# An antibody Fv against a Flexibacter flexilis DUF4248 protein

Target, a DUF4248 domain-containing protein from Flexibacter flexilis DSM 6793 (possibly one domain of it): MKEKEANNFNFTAMSKAQITEAYNFRDFKSVHARIKDIVNIGRRKMFTPKEVSLIVDALGPFGSKP

Starting Fv: VH: QVQLQESGPGLVKPSETLSLTCTVSGGSIKTSERAWGWIRQPPGKGLEWIGSIYLAGNTFYNPSLKSRVTISVDTSKNQFSLKMNSMTAADTAVYYCARLRSLPIPGRPLAVSIVVDYWGQGTLVTVSS VL: QSALTQPPSVSGAPGQRVAISCTGSSANIIGGNYVHWYQQLPRTAPKLLIYGNSNRPSGVPDRFSGSQSGTSASLVITGLQPEDEADYFCQSYDDSGYRLVFGTGTKVTVL

The predicted pose of the binder on its target:
Amino acid sequence: MKEKEANNFNFTAMSKAQITEAYNFRDFKSVHARIKDIVNIGRRKMFTPKEVSLIVDALGPFGSKP
Amino acid sequence: QVQLQESGPGLVKPSETLSLTCTVSGGSIKTSERAWGWIRQPPGKGLEWIGSIYLAGNTFYNPSLKSRVTISVDTSKNQFSLKMNSMTAADTAVYYCARLRSLPIPGRPLAVSIVVDYWGQGTLVTVSS
Amino acid sequence: QSALTQPPSVSGAPGQRVAISCTGSSANIIGGNYVHWYQQLPRTAPKLLIYGNSNRPSGVPDRFSGSQSGTSASLVITGLQPEDEADYFCQSYDDSGYRLVFGTGTKVTVL
Repeated sequence: MKEKEANNFNFTAMSKAQITEAYNFRDFKSVHARIKDIVNIGRRKMFTPKEVSLIVDALGPFGSKP
Repeated sequence: QVQLQESGPGLVKPSETLSLTCTVSGGSIKTSERAWGWIRQPPGKGLEWIGSIYLAGNTFYNPSLKSRVTISVDTSKNQFSLKMNSMTAADTAVYYCARLRSLPIPGRPLAVSIVVDYWGQGTLVTVSS
Repeated sequence: QSALTQPPSVSGAPGQRVAISCTGSSANIIGGNYVHWYQQLPRTAPKLLIYGNSNRPSGVPDRFSGSQSGTSASLVITGLQPEDEADYFCQSYDDSGYRLVFGTGTKVTVL
């Protein structure tokens, strides 16, 4: 499957709180420790759809315990 | 284009441990599609998912195999591996390594699907006395 | 328990239409989910044929189509060709158990 074809299946942008809740972590600091080498949100309030995709492929499906 | 190649012994004695390695070329485990898996197929039979590994090191295993399976990744060698303990004749199969991709499901914002977008060539492992 | 059941075999003459069903035994394995299909030519590895119920990767002929309705998915081959003789597997993802689930497989024979 080519990257162009996969891009037809975009994730929705998500906030720090939404990512934290999606993986059942207590706080975002725990999530950040796991993803800091994958994505850098910096001062932004939302991860982009592409960044969410990278997070999911790094941590596993939503609801899982990374 | 990403290519996957299995390597390891084709013959394993009963009770011994299978050790297979998948070498990824044409792409990087560290920076490309980030989930990887092992799938097997007994001769003339269907496909059985063994397990998956994500870049952060998280692993997921078929419950029927979980007690004897370990999947690991070595990003410096661009490889990932399968170990399966306590092999029996029932474990005789072609073993495929695979690249996995997560897809969001519209209308279900916290649900994903997982598709196998690239398969290795497969390696036959025979378990025989 | 098999989560995804397919007919063991289907057959057709060249130019005909064949359909392969994939039915789920649990609540969310097909319904509200995606089904993917793989073609396995004789003595080769499977390859992705259809993803996300109905999408064809580049290089897959448009005579292959997929659909999903309720607890069932279907792969249809129109204009059947001799090179379509292969095994076909559906696959879904069980998000409650975090596992890939393959269908039982269907052998397509071209008469």

The site centred on target D57 to L59, at the end of a helix, and the following loop through S64. Target F9, F11 and the N-terminus also contributed. Binder residues are marked HC (heavy chain) or LC (light chain), numbered sequentially along each chain.

All structures and binding changes here were predicted computationally, not observed. Each variant was built on and compared with the parent, the best design at that point.

## CDR-H2 and CDR-H3 around target D57 to S64

HC F60D replaced a ring that lay against target P61 and S64. The swap was predicted to leave the Fv about as able to bind. The aspartate only grazed P61, suggesting that the ring's packing was dispensable.

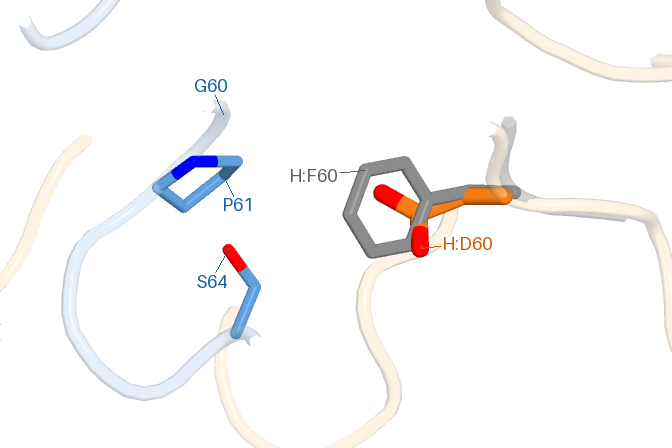
HC F60D near target G60, P61 and S64, with the old side chain gray, the new one orange and target residues blue. In every panel, a dashed line is a polar contact in that particular model; a bond that most other predictions lack is treated as absent in the text.

HC Y54L and HC R99Y came together. The tyrosine had covered target D57 through P61, while the arginine brushed target M1. Modelled binding was far weaker than the parent's, and no reliable pose emerged. Leucine may have been a poor substitute for the broad ring, though either swap could have been responsible.

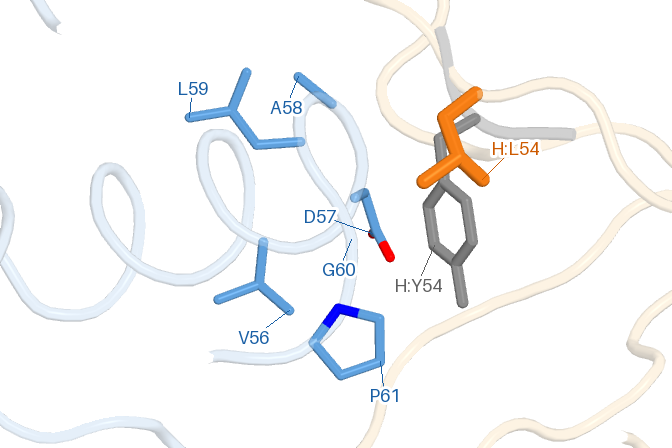
HC Y54L beside target V56 through P61.

HC S102T added a methyl group to a serine that hydrogen-bonded to target D57. Engagement was expected to improve, and this variant became the parent. The threonine gave up the D57 bonds and rested against target V56, so a small nonpolar contact apparently suited this spot.

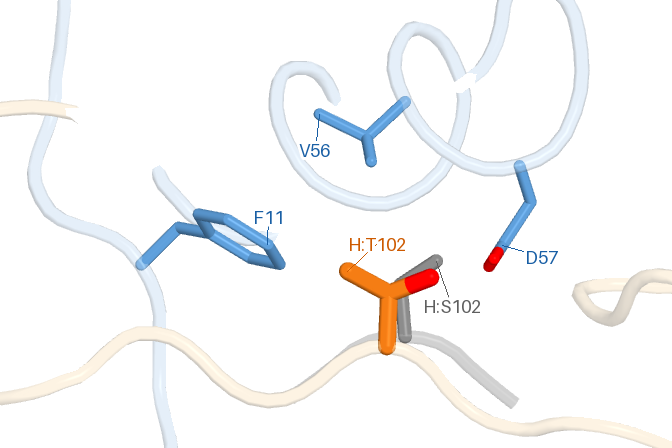
HC S102T with target F11, V56 and D57.

## CDR-H1 and CDR-L2 at the flanks

HC E33G removed a glutamate that formed a salt bridge with target K50 and touched target L54, while LC G52A enlarged a residue that skimmed target F9. The pair was thought to leave binding about the same. The glycine scarcely reached the target, and the alanine packed on F9. Either the salt bridge mattered little or gains elsewhere offset its loss.

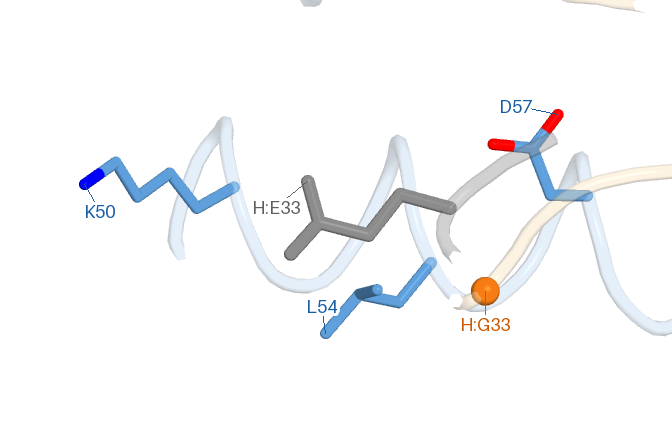
HC E33G with target K50, L54 and D57.

LC G52S changed the same glycine beside target F9, together with LC S58I at a serine touching target K2. The variant was predicted to bind less strongly. Neither new residue held a steady contact, and the pose moved, costing HC contacts with target M1 and F9. The added bulk may have fitted this flank poorly.

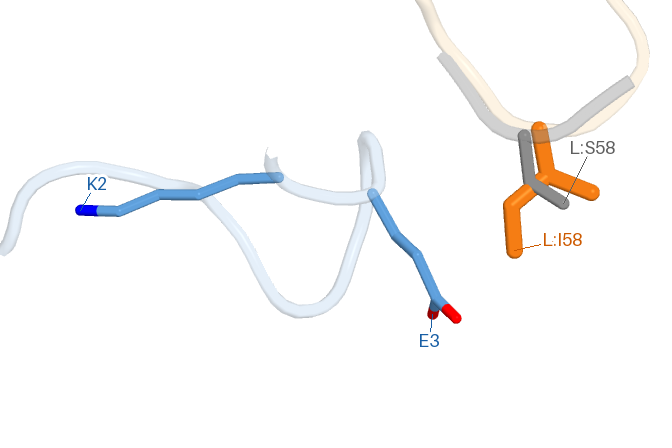
LC S58I near target K2 and E3.

## The surface around target F9

HC R34E reversed a charge at the edge of target D57, and HC P104E replaced a proline nestled against target F9, N10 and F11. Predicted engagement was severely impaired, with no dependable pose. Repulsion from D57 and a charge forced against aromatic rings were both plausible causes.

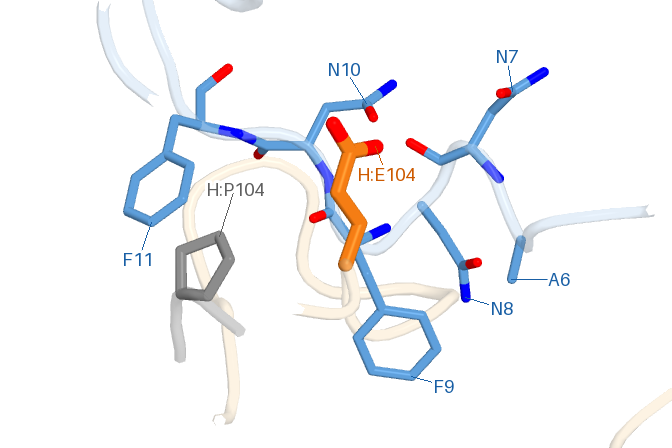
HC P104E laid onto the parent's pose, with target A6 through F11.

HC R101S shortened an arginine that lay against target M1. This swap alone was thought to leave the Fv far less able to bind, and the model could not place the complex with confidence. The M1 contact hardly explained so large a loss; the arginine may also have supported CDR-H3 or complemented nearby acidic residues.

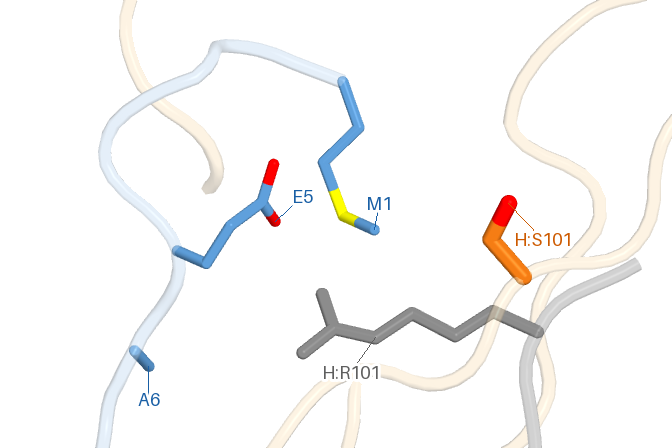
HC R101S laid onto the parent's pose, with target M1, E5 and A6.

LC Y34M exchanged a tyrosine that contacted target F9. Computed binding was about as strong as the parent's. Methionine kept the contact and HC P106 joined it, suggesting that a flexible nonpolar chain could stand in for the ring.

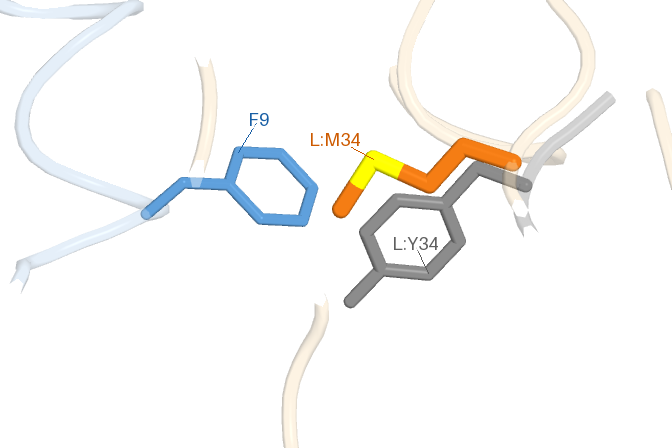
LC Y34M beside target F9.

## CDR-H3, CDR-L3 and the aromatic contacts

HC T102S restored serine in place of the threonine against target V56. It came with LC Y98K, at a tyrosine that packed on target P61, G63 and S64 and hydrogen-bonded to the backbone of the latter two. Engagement was expected to be preserved. The serine regained its bonds to target D57, while the lysine touched P61 and bonded to the backbone of target F62. These replacement contacts may have balanced the losses.

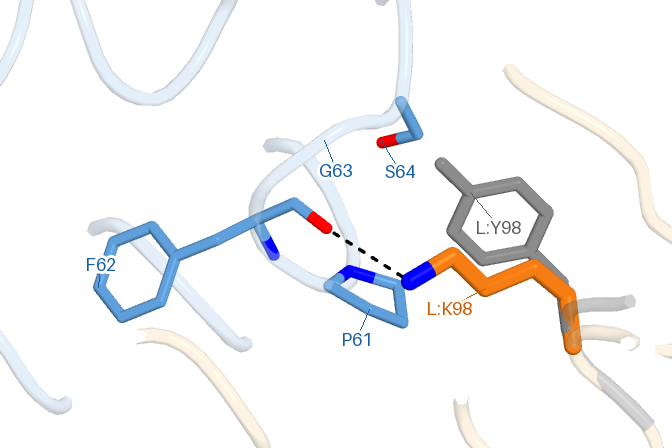
LC Y98K with target P61 through S64.

HC T102R and HC L103M altered neighbours that rested on target V56 and F9, respectively. The pair was predicted to leave the Fv much less able to bind, and it yielded no trustworthy pose. Arginine may have been too large for threonine's space, but the methionine was not tested separately.

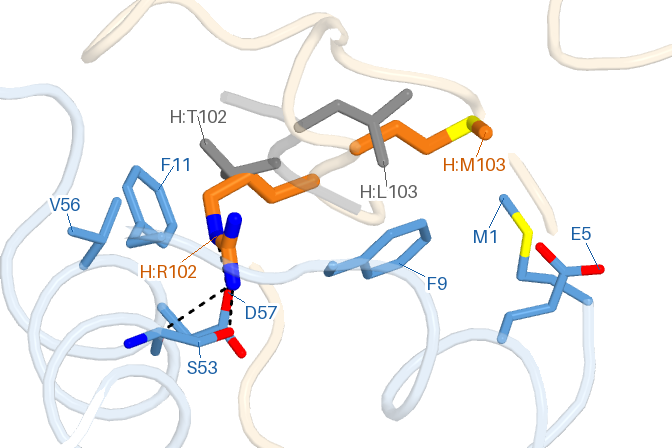
HC T102R and HC L103M with target M1, E5, F9, F11, S53, V56 and D57.

HC Y54H changed the ring over target D57 and L59 to P61, and HC V112S changed a valine against target F11 and F62. Modelled binding was weaker. Histidine bonded to the D57 backbone and kept L59 and G60 but lost P61, while serine made only glancing contacts. Both swaps reduced nonpolar coverage, a likely cost.

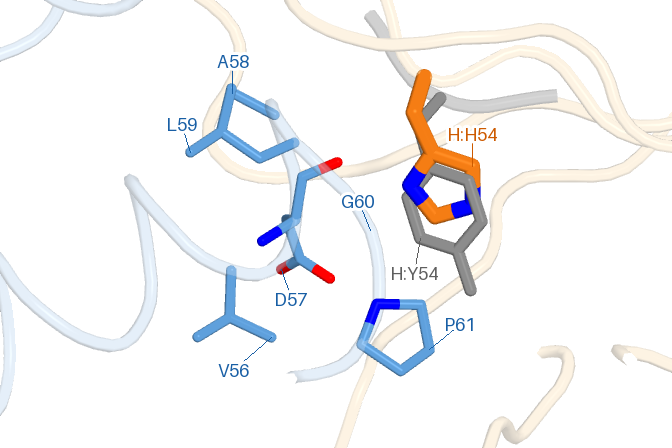
HC Y54H beside target V56 through P61.

HC Y54M replaced that same ring, alongside HC R34L at the arginine bordering target D57. Engagement was expected to fall sharply, and no convincing pose was found. This again fitted a preference for tyrosine at HC 54, although losing the positive charge could also have hurt.

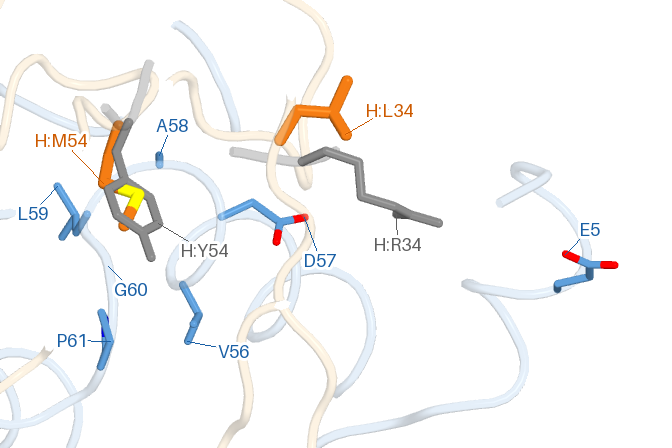
HC Y54M and HC R34L with target E5 and V56 through P61.

HC R101G removed the side chain against target M1, while LC Y98K again replaced the tyrosine on the target's P61 to S64 loop. The variant was thought to be far less able to bind, and its placement was unreliable. Loss of the arginine was the likelier cause, since HC R101S had been damaging alone and the lysine had been tolerated in another pairing.

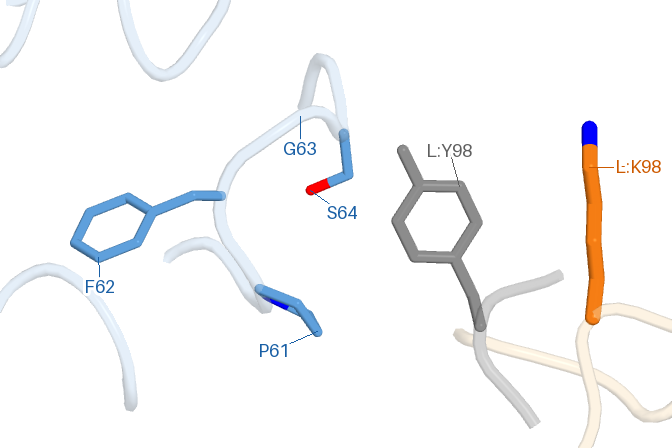
LC Y98K laid onto the parent's pose, with target P61 through S64.

## The target I38 patch and CDR-H3

HC A56L enlarged an alanine whose backbone bonded to that of target A58, and HC L103Q made the leucine on target F9 polar. Predicted binding was far stronger, and both swaps entered the parent. The new leucine kept the backbone bond and packed on target I38 and A58, while the glutamine just brushed target N10. The pose shifted: HC L55 formed a backbone bond with target D57, HC T102 reached target F11, and HC R101 left target M1. Covering the nonpolar I38 patch was a plausible source of the gain, but neither swap was isolated.

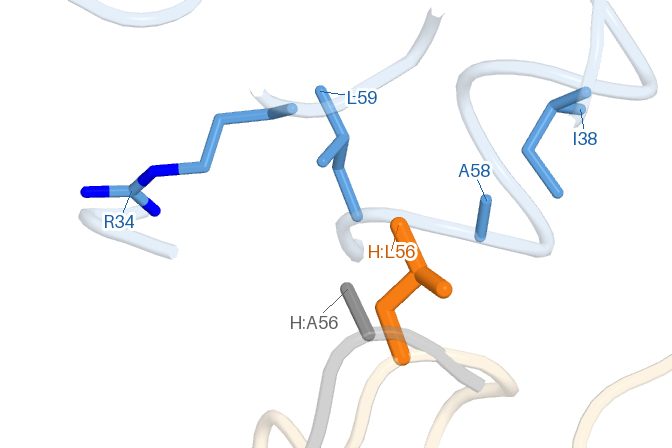
HC A56L with target R34, I38, A58 and L59.

HC R99Y and HC R101Y replaced arginines that, in the new parent, formed a salt bridge with target E3 and lay against target F9, respectively. Engagement was expected to be greatly impaired. HC Y99 made no lasting contact, HC Y101 skimmed target N7 and F9, and the pose moved. Rings apparently could not replace these long, positive side chains as a pair.

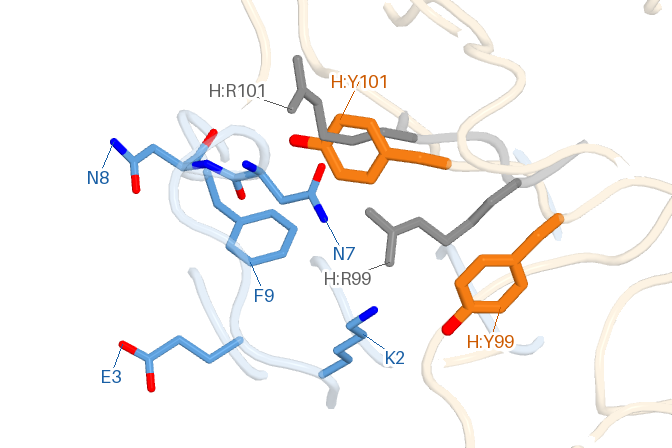
HC R99Y and HC R101Y with target K2, E3, N7, N8 and F9.

## The LC loops and HC 102

LC P57L and LC D95S changed residues with no steady target contact. The pair was predicted to leave the Fv better able to bind, and both were carried forward. The leucine only grazed target E5 and the serine stayed clear, but HC Q103 and LC Y51 gained hydrogen bonds to target N8. Any benefit was probably indirect, since the swapped residues' own contacts did not explain it.

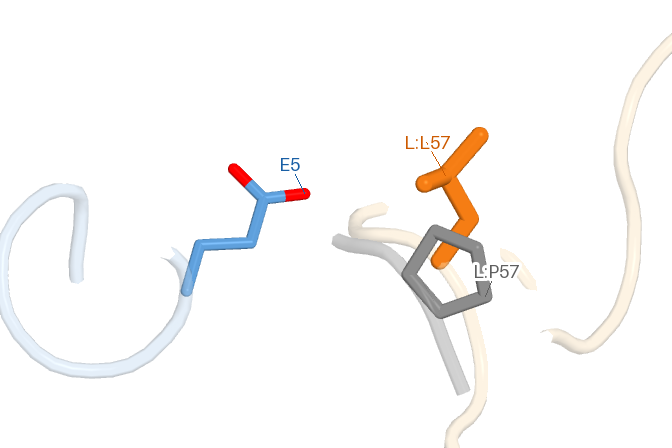
LC P57L near target E5.

HC T102S trimmed the threonine now against target F11 and V56, and LC Y98N shortened the tyrosine on target G63 and S64. Computed binding was far weaker. Both new residues made only faint contacts, and HC Q103 lost its bond to target N8. Serine had been tolerated earlier alongside LC K98, so the loss may have reflected the asparagine's short reach, the changed pose or both.

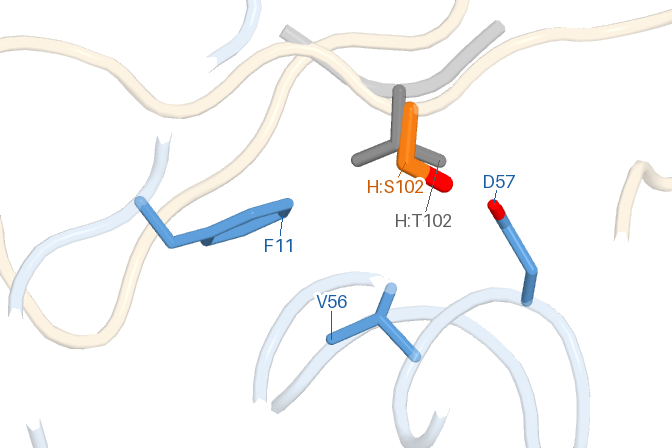
HC T102S with target F11, V56 and D57.

## What the target wanted

The best design carried HC A56L, HC S102T, HC L103Q, LC P57L and LC D95S. It was predicted to bind far better than the start, with a confidently modelled interface.

Its sequence: VH: QVQLQESGPGLVKPSETLSLTCTVSGGSIKTSERAWGWIRQPPGKGLEWIGSIYLLGNTFYNPSLKSRVTISVDTSKNQFSLKMNSMTAADTAVYYCARLRTQPIPGRPLAVSIVVDYWGQGTLVTVSS VL: QSALTQPPSVSGAPGQRVAISCTGSSANIIGGNYVHWYQQLPRTAPKLLIYGNSNRLSGVPDRFSGSQSGTSASLVITGLQPEDEADYFCQSYDSSGYRLVFGTGTKVTVL

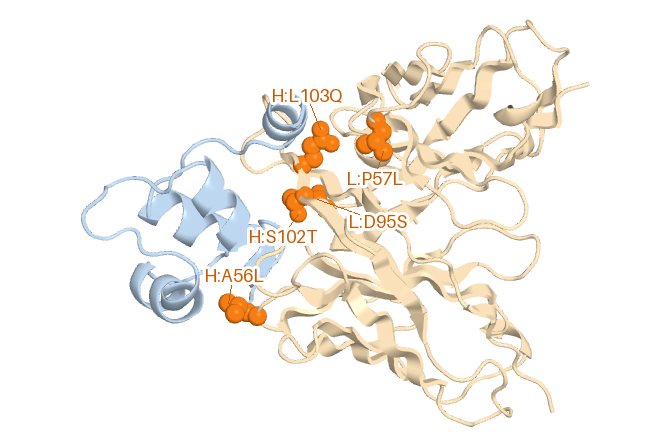
The final complex, with the target pale blue, the binder pale orange and side chains that differ from the start as orange spheres.

The predictions favored nonpolar packing combined with hydrogen bonds to the target's backbone. In CDR-H2, that meant HC Y54 across target D57 to P61 and HC L56 against target I38, with backbone bonds along target D57 to L59. In CDR-H3, it meant a small, branched HC T102 against target F11 and V56, HC P104 over target F9 to F11, and nonpolar HC V112 on target F62. Polar HC Q103 and LC Y51 bonded to target N8, and a long side chain at LC 98 reached the target's P61 to S64 loop. HC F60, HC E33 and LC Y34 appeared more forgiving.

The clearest thing to avoid was losing HC R101, as every variant without it had far weaker predicted binding. The predictions also disfavored replacing HC Y54, R34 or R99, putting a bulky residue at HC 102, and adding charge at HC 104, though those warnings all came from paired swaps.